# Mutating a nanobody against a Clostridioides difficile transcription antiterminator

The target was a transcription antiterminator from Clostridioides difficile, possibly just one domain of it: MKKKKITSRQKKIILMIVENSKKNIPITISEIAGTLELSSRTVLRDMSGIEKWFDENDFNFVKKPGVGLILEENIENQNFIIEC

The starting binder was a 113-residue nanobody: DVQLVESGGGLVQPGGSLRLSCAASESNFSTHYWAWYRQGPGEQRELVAVIFTSGSTLYADSVKGRFTISRDNAKNMVYLLMSNLRPEDTAVYYCNRLFEDPWGQGTQVTVSS

In silico complex, binder last:
């Protein structure tokens, strides 16, 4: 299966999730939307592709109801560089 | 087409400071998220700092507390103030809209005693 390209917008969302996860701080859809000046619906629409991307790159992506989104385990070892 | 001109690099001793500038030919400059990247010898280009339209910023862990990104929407300029420079900061530095193409030539920063 060829990896589908992720959009520039999805890369921005991934960056926010990764950076907050390095601090062990979950981030909500609303916070992402606010920072990127997107609607929450747009961010939600992007999430399925983002979840696949995290899975393909061996991140443990977790959605915590009432708390937010976070990557768990070994995140400090992930000096990940997202190419443009 | 956007054109990006980075400047302000040079040779500096460890502990020194430099201010990088980025002139962007972009009519919608203020609506973009801007970033600085760097690429060391034989390495992939890495994201260093981001400034969003809201004014919020993000930094790579390796530069947090030492580097400051800023923007001037009136002049279509992005800046990177680098303080307490270390040899590992040696790289070609590039500015761009966050996760977009194309790239400018970059500006070389060399930190050496």
């Amino acid at each position: 299966m060829k990896k589908k390209k992720i959009t520039s917008r999805q890369k921005k969302i991934i960056l926010m999730i990764v950076e907050n996860s390095k601090k062990n701080i979950p981030i909500t859809i609303s916070e992402i939307a606010g920072t990127l000046e997107l609607s929450s619906r747009t961010v939600l629409r992007d999430m399925s592709g983002i979840e696949k991307w995290f899975d393909e790159n061996d991140f443990n992506f977790v959605k915590k109801p009432g708390v937010g989104l976070i990557l768990e385990e070994n995140i400090e070892n992930q000096n990940f560089i997202i190419e443009c | 087409d956007v054109q990006l001109v980075e400047s302000g690099g040079g040779l500096v001793q460890p502990g020194g400071s430099l201010r990088l500038s980025c002139a962007a030919s972009e009519s919608n400059f203020s609506t973009h998220y801007w970033a600085w990247y760097r690429q060391g010898p034989g390495e992939q280009r890495e994201l260093v700092a981001v400034i969003f339209t809201s004014g919020s910023t993000l930094y790579a862990d390796s530069v947090k507390g030492r580097f400051t990104i800023s923007r001037d929407n009136a002049k279509n300029m992005v800046y990177l103030l680098m303080s307490n420079l270390r040899p590992e900061d040696t790289a070609v530095y590039y500015c761009n809209r966050l996760f977009e193409d194309p790239w400018g030539q970059g500006t070389q920063v060399t930190v050496s005693s």

The site considered here comprised the target's helical residues Ser8, Lys11, Lys12, Leu15, Glu19, Lys22, Thr35 and Leu36, and its loop residues Glu37, Ile82 and Cys84. All structures and binding effects below were computed, not measured.

Residues are numbered sequentially along each chain, without an antibody numbering scheme, and every mutation is in the nanobody. Each mutant was made from, and compared with, the best design so far, called the working design. Initially this was the starting nanobody, which had no reliably modelled position on the target.

## Leu58Ile + Phe99Gly

Predicted binding was weaker with Leu58Ile + Phe99Gly. The first mutation moved a side-chain branch in CDR2, and the second removed a whole side chain from CDR3. Neither parent nor mutant docked convincingly, so no contact could explain the difference.

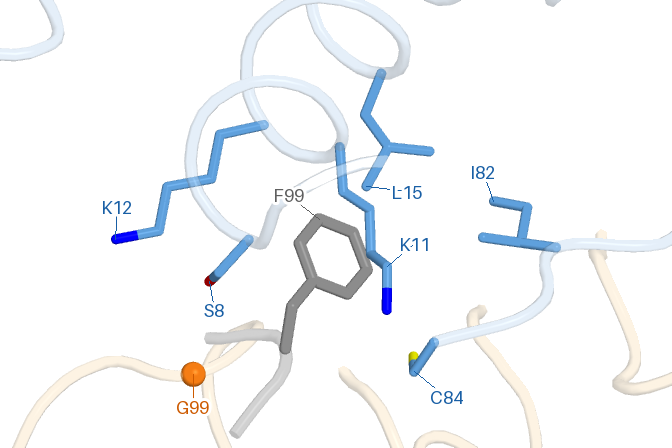
Phe99Gly near target Ser8, Lys11, Lys12, Leu15, Ile82 and Cys84, with the old side chain in gray, the new in orange and target residues in blue. Each close-up shows one of several predicted models, with close polar atoms joined by dashes; a bond that most other predictions lack is treated as absent in the text.

## Tyr33Leu + Phe99Leu

Tyr33Leu + Phe99Leu was predicted to be harmful. Aromatic rings in CDR1 and CDR3 both gave way to leucine, which is hydrophobic but offers no flat packing face. The nanobody's placement remained uncertain, and both mutations were dropped.

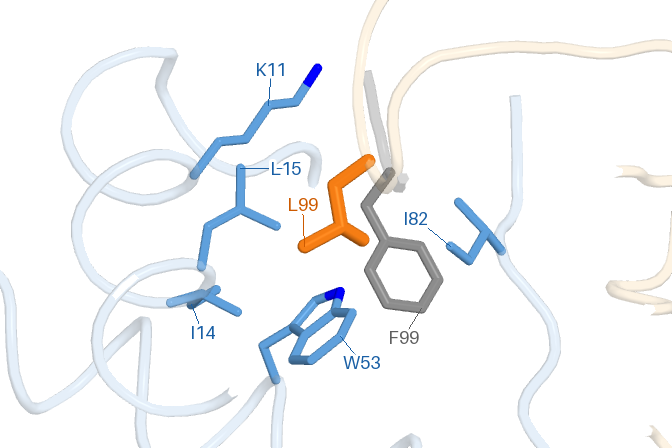
Phe99Leu with target Lys11, Ile14, Leu15, Trp53 and Ile82, the old binder overlaid on the new pose.

## Phe52Val + Ser54Arg

Computed binding went down with Phe52Val + Ser54Arg. CDR2 lost a ring and gained a long, positively charged side chain, but there was no dependable model in which to trace either effect.

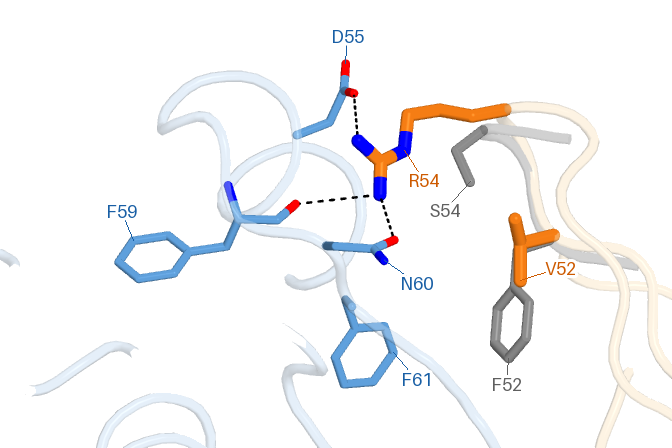
Phe52Val + Ser54Arg with target Asp55, Phe59, Asn60 and Phe61, the old binder overlaid on the new pose.

## Leu98Ile + Phe99Leu

Leu98Ile + Phe99Leu was predicted to destabilize the complex. These neighboring CDR3 positions stayed hydrophobic while changing shape. No defined interface emerged, and the starting sequence was kept.

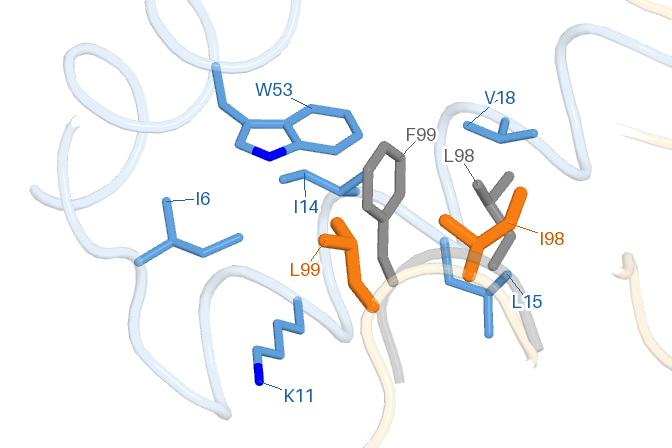
Leu98Ile + Phe99Leu with target Ile6, Lys11, Ile14, Leu15, Val18 and Trp53, the old binder overlaid on the new pose.

## Thr53Leu + Leu58Tyr

With Thr53Leu + Leu58Tyr, predicted binding weakened. Both CDR2 side chains grew, and position 53 lost its hydroxyl. The added bulk did not settle the nanobody on any particular surface.

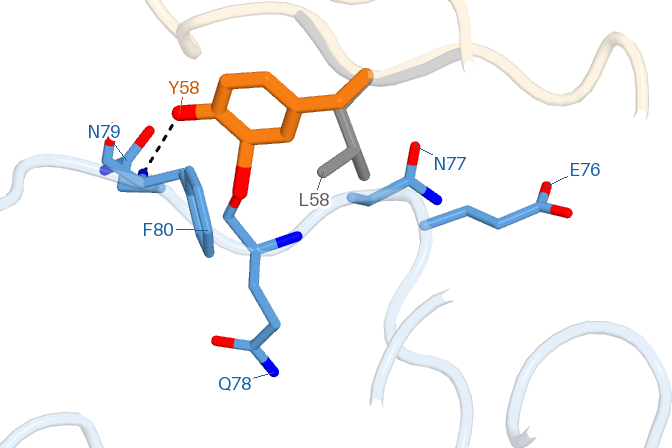
Leu58Tyr with target Glu76, Asn77, Gln78, Asn79 and Phe80, the old binder overlaid on the new pose.

## Phe52Tyr

Phe52Tyr was predicted to be harmful. It added only a hydroxyl to a CDR2 ring. Such a group is costly to bury without a hydrogen-bond partner, but the docking was too uncertain to show whether that applied here.

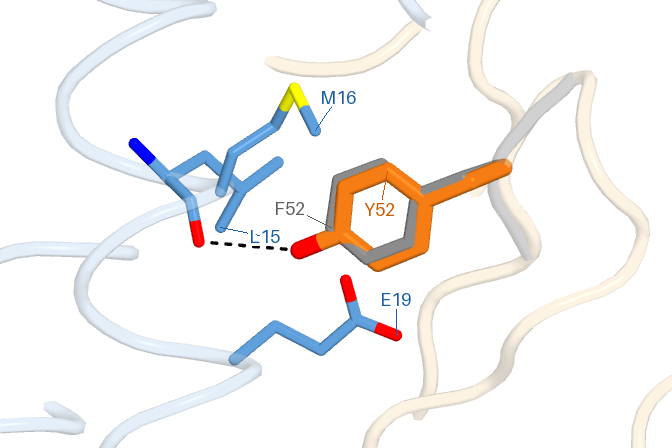
Phe52Tyr with target Leu15, Met16 and Glu19, the old binder overlaid on the new pose.

## Tyr33Met + Phe52Thr

Tyr33Met + Phe52Thr lowered computed binding. A flexible chain replaced the ring in CDR1, and a small polar residue replaced the one in CDR2. Neither had contacts that could be trusted.

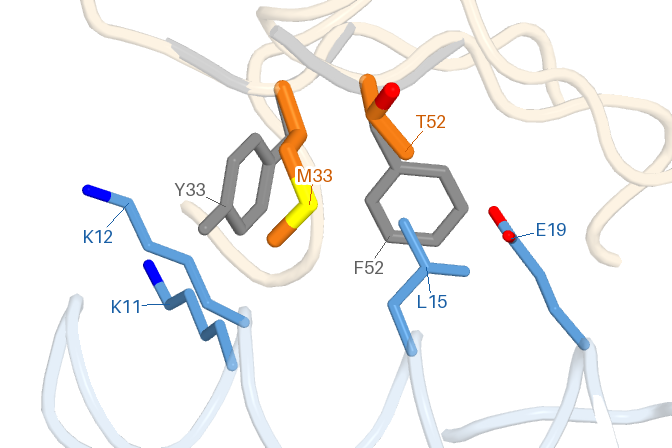
Tyr33Met + Phe52Thr with target Lys11, Lys12, Leu15 and Glu19, the old binder overlaid on the new pose.

## Thr53Val + Leu98Met

Predicted binding fell with Thr53Val + Leu98Met. Valine kept threonine's shape in CDR2 but could not form side-chain hydrogen bonds, while methionine made the CDR3 side chain more flexible. The cause of the loss was unresolved.

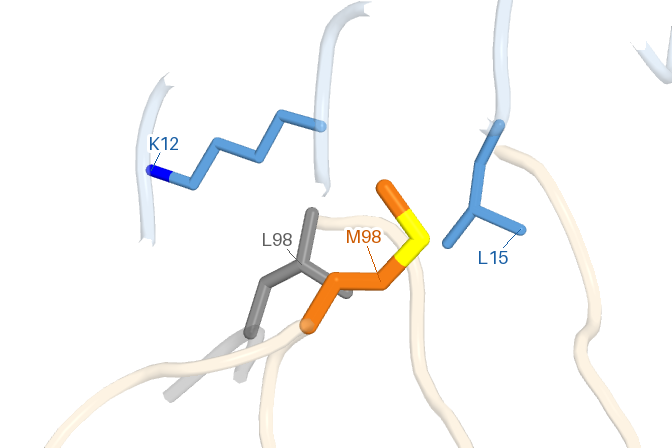
Leu98Met beside target Lys12 and Leu15.

## Tyr33Leu + Thr53Lys

The pair Tyr33Leu + Thr53Lys was predicted to destabilize the complex. Leucine in CDR1 was this time accompanied by a positive charge in CDR2. No reliable orientation appeared, and the two effects could not be separated.

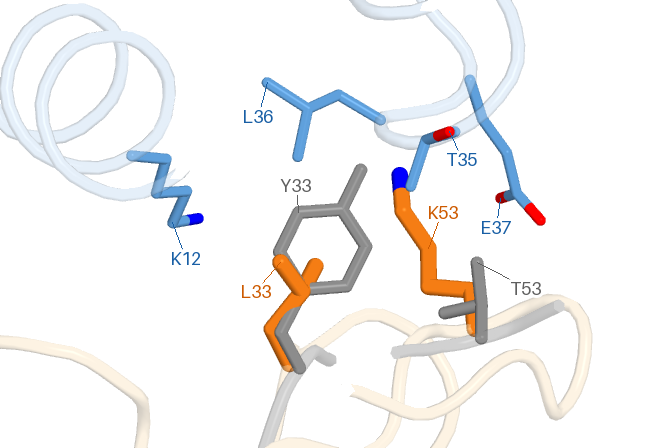
Tyr33Leu + Thr53Lys beside target Lys12, Thr35, Leu36 and Glu37.

## Leu58Gln + Leu98Asn

Leu58Gln + Leu98Asn gave weaker predicted binding. Polar amides replaced leucines in CDR2 and CDR3. Losing hydrophobic surface may have mattered, although no credible contacts were available to test that idea.

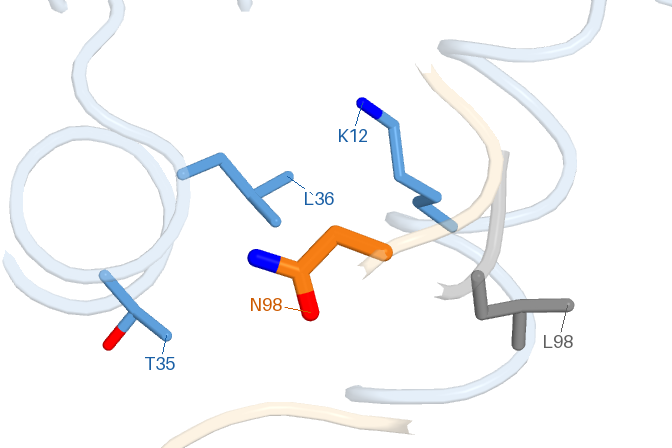
Leu98Asn with target Lys12, Thr35 and Leu36, the old binder overlaid on the new pose.

## Thr53Tyr + Ser54Arg

Computed binding dropped for Thr53Tyr + Ser54Arg. Small hydroxyl-bearing residues in CDR2 became a large aromatic and a large cation, yet the nanobody still found no clear position.

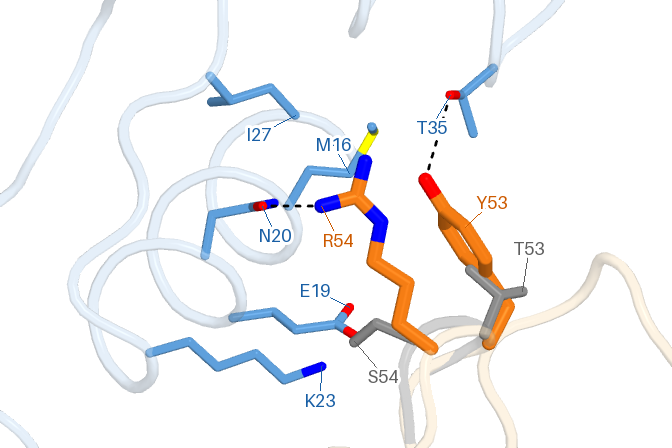
Thr53Tyr + Ser54Arg with target Met16, Glu19, Asn20, Lys23, Ile27 and Thr35, the old binder overlaid on the new pose.

## Tyr59Trp

Tyr59Trp was predicted to be harmful. It enlarged an aromatic side chain at the end of CDR2, with no well-defined complex before or after to explain the result.

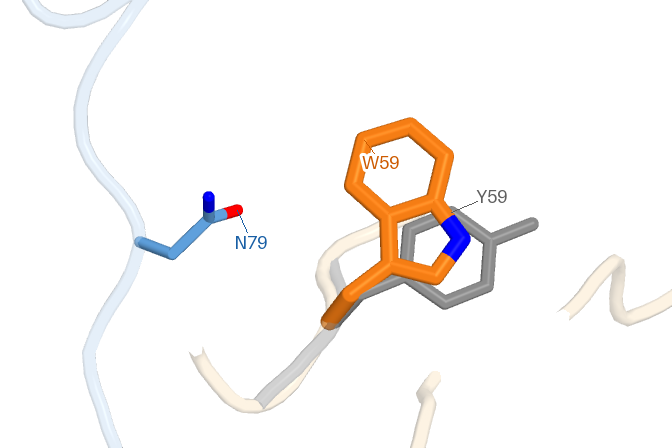
Tyr59Trp with target Asn79, the old binder overlaid on the new pose.

## Phe52Trp + Phe99Thr

Phe52Trp + Phe99Thr reduced predicted binding. CDR2 gained a larger ring system while CDR3 lost a ring. The docking was again ambiguous, so the starting nanobody remained the working design.

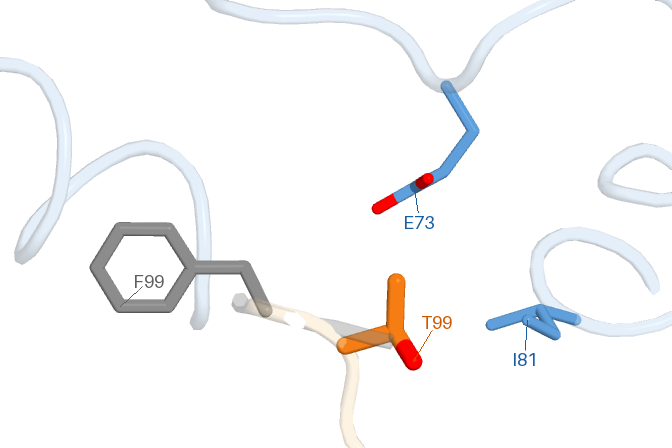
Phe99Thr with target Glu73 and Ile81, the old binder overlaid on the new pose.

## His32Asn + Tyr33Leu

Predicted binding was stronger with His32Asn + Tyr33Leu, and this CDR1 mutant became the working design. The nanobody now adopted a well-defined pose. Its Leu33 rested against target Leu36, a natural hydrophobic pairing, while its Asn32 made no persistent contact with the target.

It is tempting to credit the leucine, but Tyr33Leu had already appeared in two mutants with weaker predicted binding. Either their other mutations masked a benefit, or Asn32 helped indirectly, perhaps by shaping the loop. Neither mutation was tested alone.

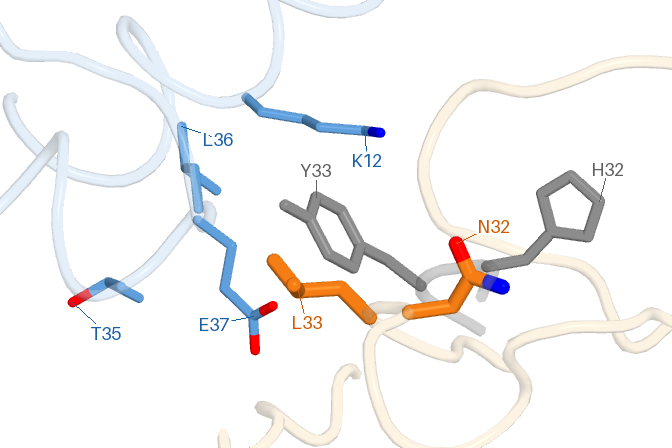
His32Asn + Tyr33Leu beside target Lys12, Thr35, Leu36 and Glu37.

## Phe52His + Glu100Ala

The modelled interface deteriorated sharply with Phe52His + Glu100Ala. In the working design, Phe52 in CDR2 lay against target Met16 and Thr35. Glu100 in CDR3 formed a hydrogen bond with target Ser8 and a salt bridge with target Lys12.

Histidine made the ring smaller and more polar, and alanine removed the carboxylate. The mutant no longer docked reliably and was discarded. Either mutation, or both, could have been responsible.

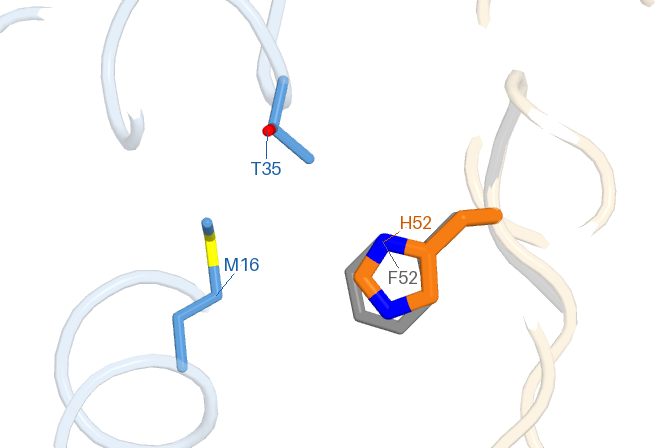
Phe52His with target Met16 and Thr35, the mutant overlaid on the earlier design's pose.

## Glu100Asp

Glu100Asp alone was predicted to destabilize the complex severely. Aspartate kept the negative charge but was shorter by one methylene, and the defined pose vanished. A reasonable inference is that the nanobody needed glutamate's reach to meet target Ser8 and Lys12, so charge alone was insufficient. Glu100 was retained.

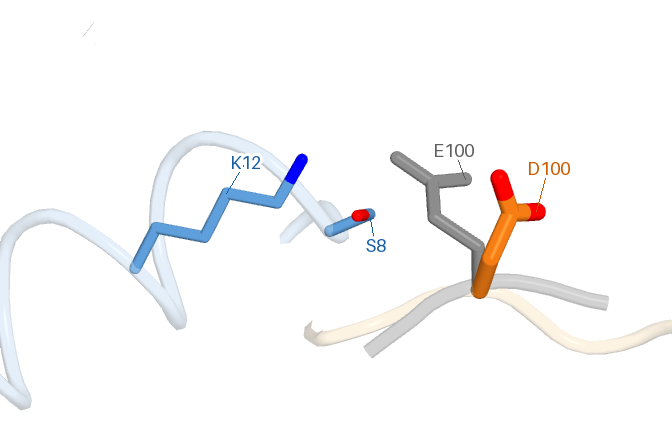
Glu100Asp with target Ser8 and Lys12, the mutant overlaid on the earlier design's pose.

## Leu33Phe

Computed binding went up with Leu33Phe, which was carried forward. Where the nanobody's leucine had touched only target Leu36, phenylalanine also reached Met16 and Thr35. The broader nonpolar face probably covered this patch better.

Other contacts rearranged. The nanobody's Phe52 left target Thr35 and gained Leu15 and Glu19, and its Ser56 formed a hydrogen bond to Glu19. Meanwhile, its Leu98 lost contact with target Lys12, and its Glu100 lost the hydrogen bond to Ser8. That bond was evidently dispensable in this design.

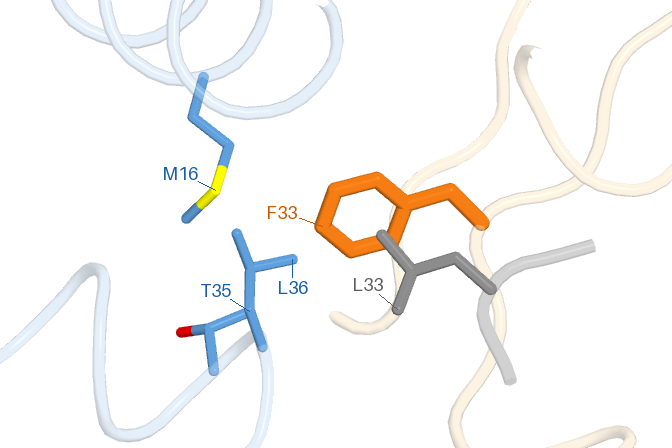
Leu33Phe beside target Met16, Thr35 and Leu36.

## Phe33Tyr + Phe52Tyr

Phe33Tyr + Phe52Tyr was predicted to be very harmful, and was not kept. The nanobody's Phe33 had covered target Met16, Thr35 and Leu36, and its Phe52 had covered Leu15, Met16 and Glu19. With a hydroxyl on each ring, the model could no longer place the nanobody with confidence.

The hydroxyls may have been crowded or poorly satisfied on this largely nonpolar surface. That would fit the earlier loss with Phe52Tyr and the uncertain docking of the Tyr33-bearing starting design, but this mutant could not apportion the effect.

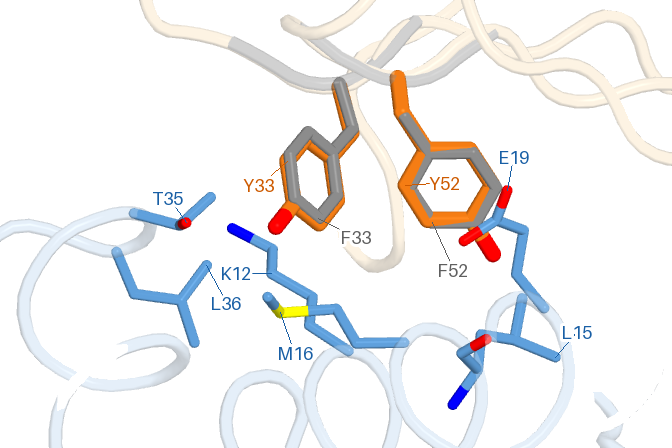
Phe33Tyr + Phe52Tyr with target Lys12, Leu15, Met16, Glu19, Thr35 and Leu36, the mutant overlaid on the earlier design's pose.

## Ser56Thr + Leu58Ile

The modelled interface improved with Ser56Thr + Leu58Ile, and this CDR2 mutant became the working design. The nanobody's Ser56 had touched and hydrogen-bonded to target Glu19, whereas Thr56 had no lasting contact. Its Leu58 had lain against target Glu19, Lys22 and Phe80, while Ile58 lay against Leu15 and Glu19.

The pose shifted too. The nanobody's framework residues Arg45 and Leu47 gained contacts with target Cys84 and Leu15, respectively. Its Phe52 moved off target Leu15 and back onto Thr35, and its Phe33 left Met16 and Thr35.

The new packing around target Leu15 may have outweighed the lost hydrogen bond, but neither mutation could be credited alone. Leu58Ile had earlier been part of an unfavorable pair with Phe99Gly, a reminder that a paired result does not judge each member.

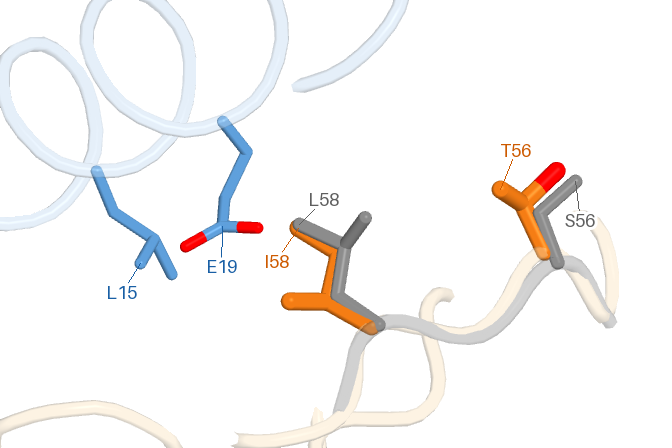
Ser56Thr + Leu58Ile with target Leu15 and Glu19, the old binder overlaid on the new pose.

## The final design

The best design overall carried His32Asn + Tyr33Phe + Ser56Thr + Leu58Ile. It had a confidently modelled interface and far stronger predicted binding than the starting nanobody.

Its sequence was: DVQLVESGGGLVQPGGSLRLSCAASESNFSTNFWAWYRQGPGEQRELVAVIFTSGTTIYADSVKGRFTISRDNAKNMVYLLMSNLRPEDTAVYYCNRLFEDPWGQGTQVTVSS

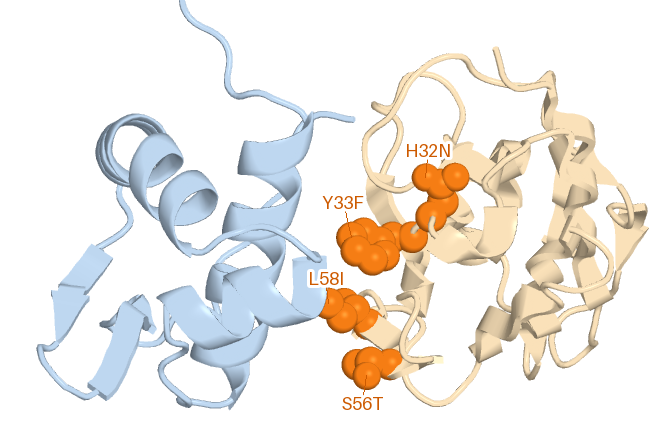
The whole final complex, with the target in pale blue, the binder in pale orange and side chains that differ from the start as orange spheres.

## What this target wants from a binder

The predictions favored hydrophobic side chains around target Leu15 and Lys12, whose long aliphatic stem offers packing surface. In the final model, the nanobody's Leu47, Ile58, Leu98 and Phe99 all met Leu15, and the last two also met Lys12. Phe99 additionally touched target Lys11 and Ile82, and hydrogen-bonded through its backbone to Ser8. Nearby, the framework's Tyr37 and Arg45 packed against target Cys84.

Phenylalanine was favored at nanobody position 33, against target Lys12 and Leu36, where it beat leucine in a direct comparison. It was also preferred at position 52, against target Thr35.

Polar contacts completed the interface. The nanobody's Glu100 formed a salt bridge with target Lys12 and, in the final model, again hydrogen-bonded to Ser8. Its Asp61 paired with target Lys22, and its Thr53 hydrogen-bonded to target Glu37. The roles of Asp61, Thr53 and the framework packing were suggested by the model and never isolated by mutation.

The predictions argued most clearly against shortening Glu100 and against placing tyrosines at both 33 and 52. Every mutant replacing Thr53, Leu98 or Phe99 also had weaker predicted binding, though these were all paired mutations in poorly defined complexes. Overall, the models favored nonpolar rings and branched chains on the target's helical surface, with acidic side chains long enough to reach its lysines.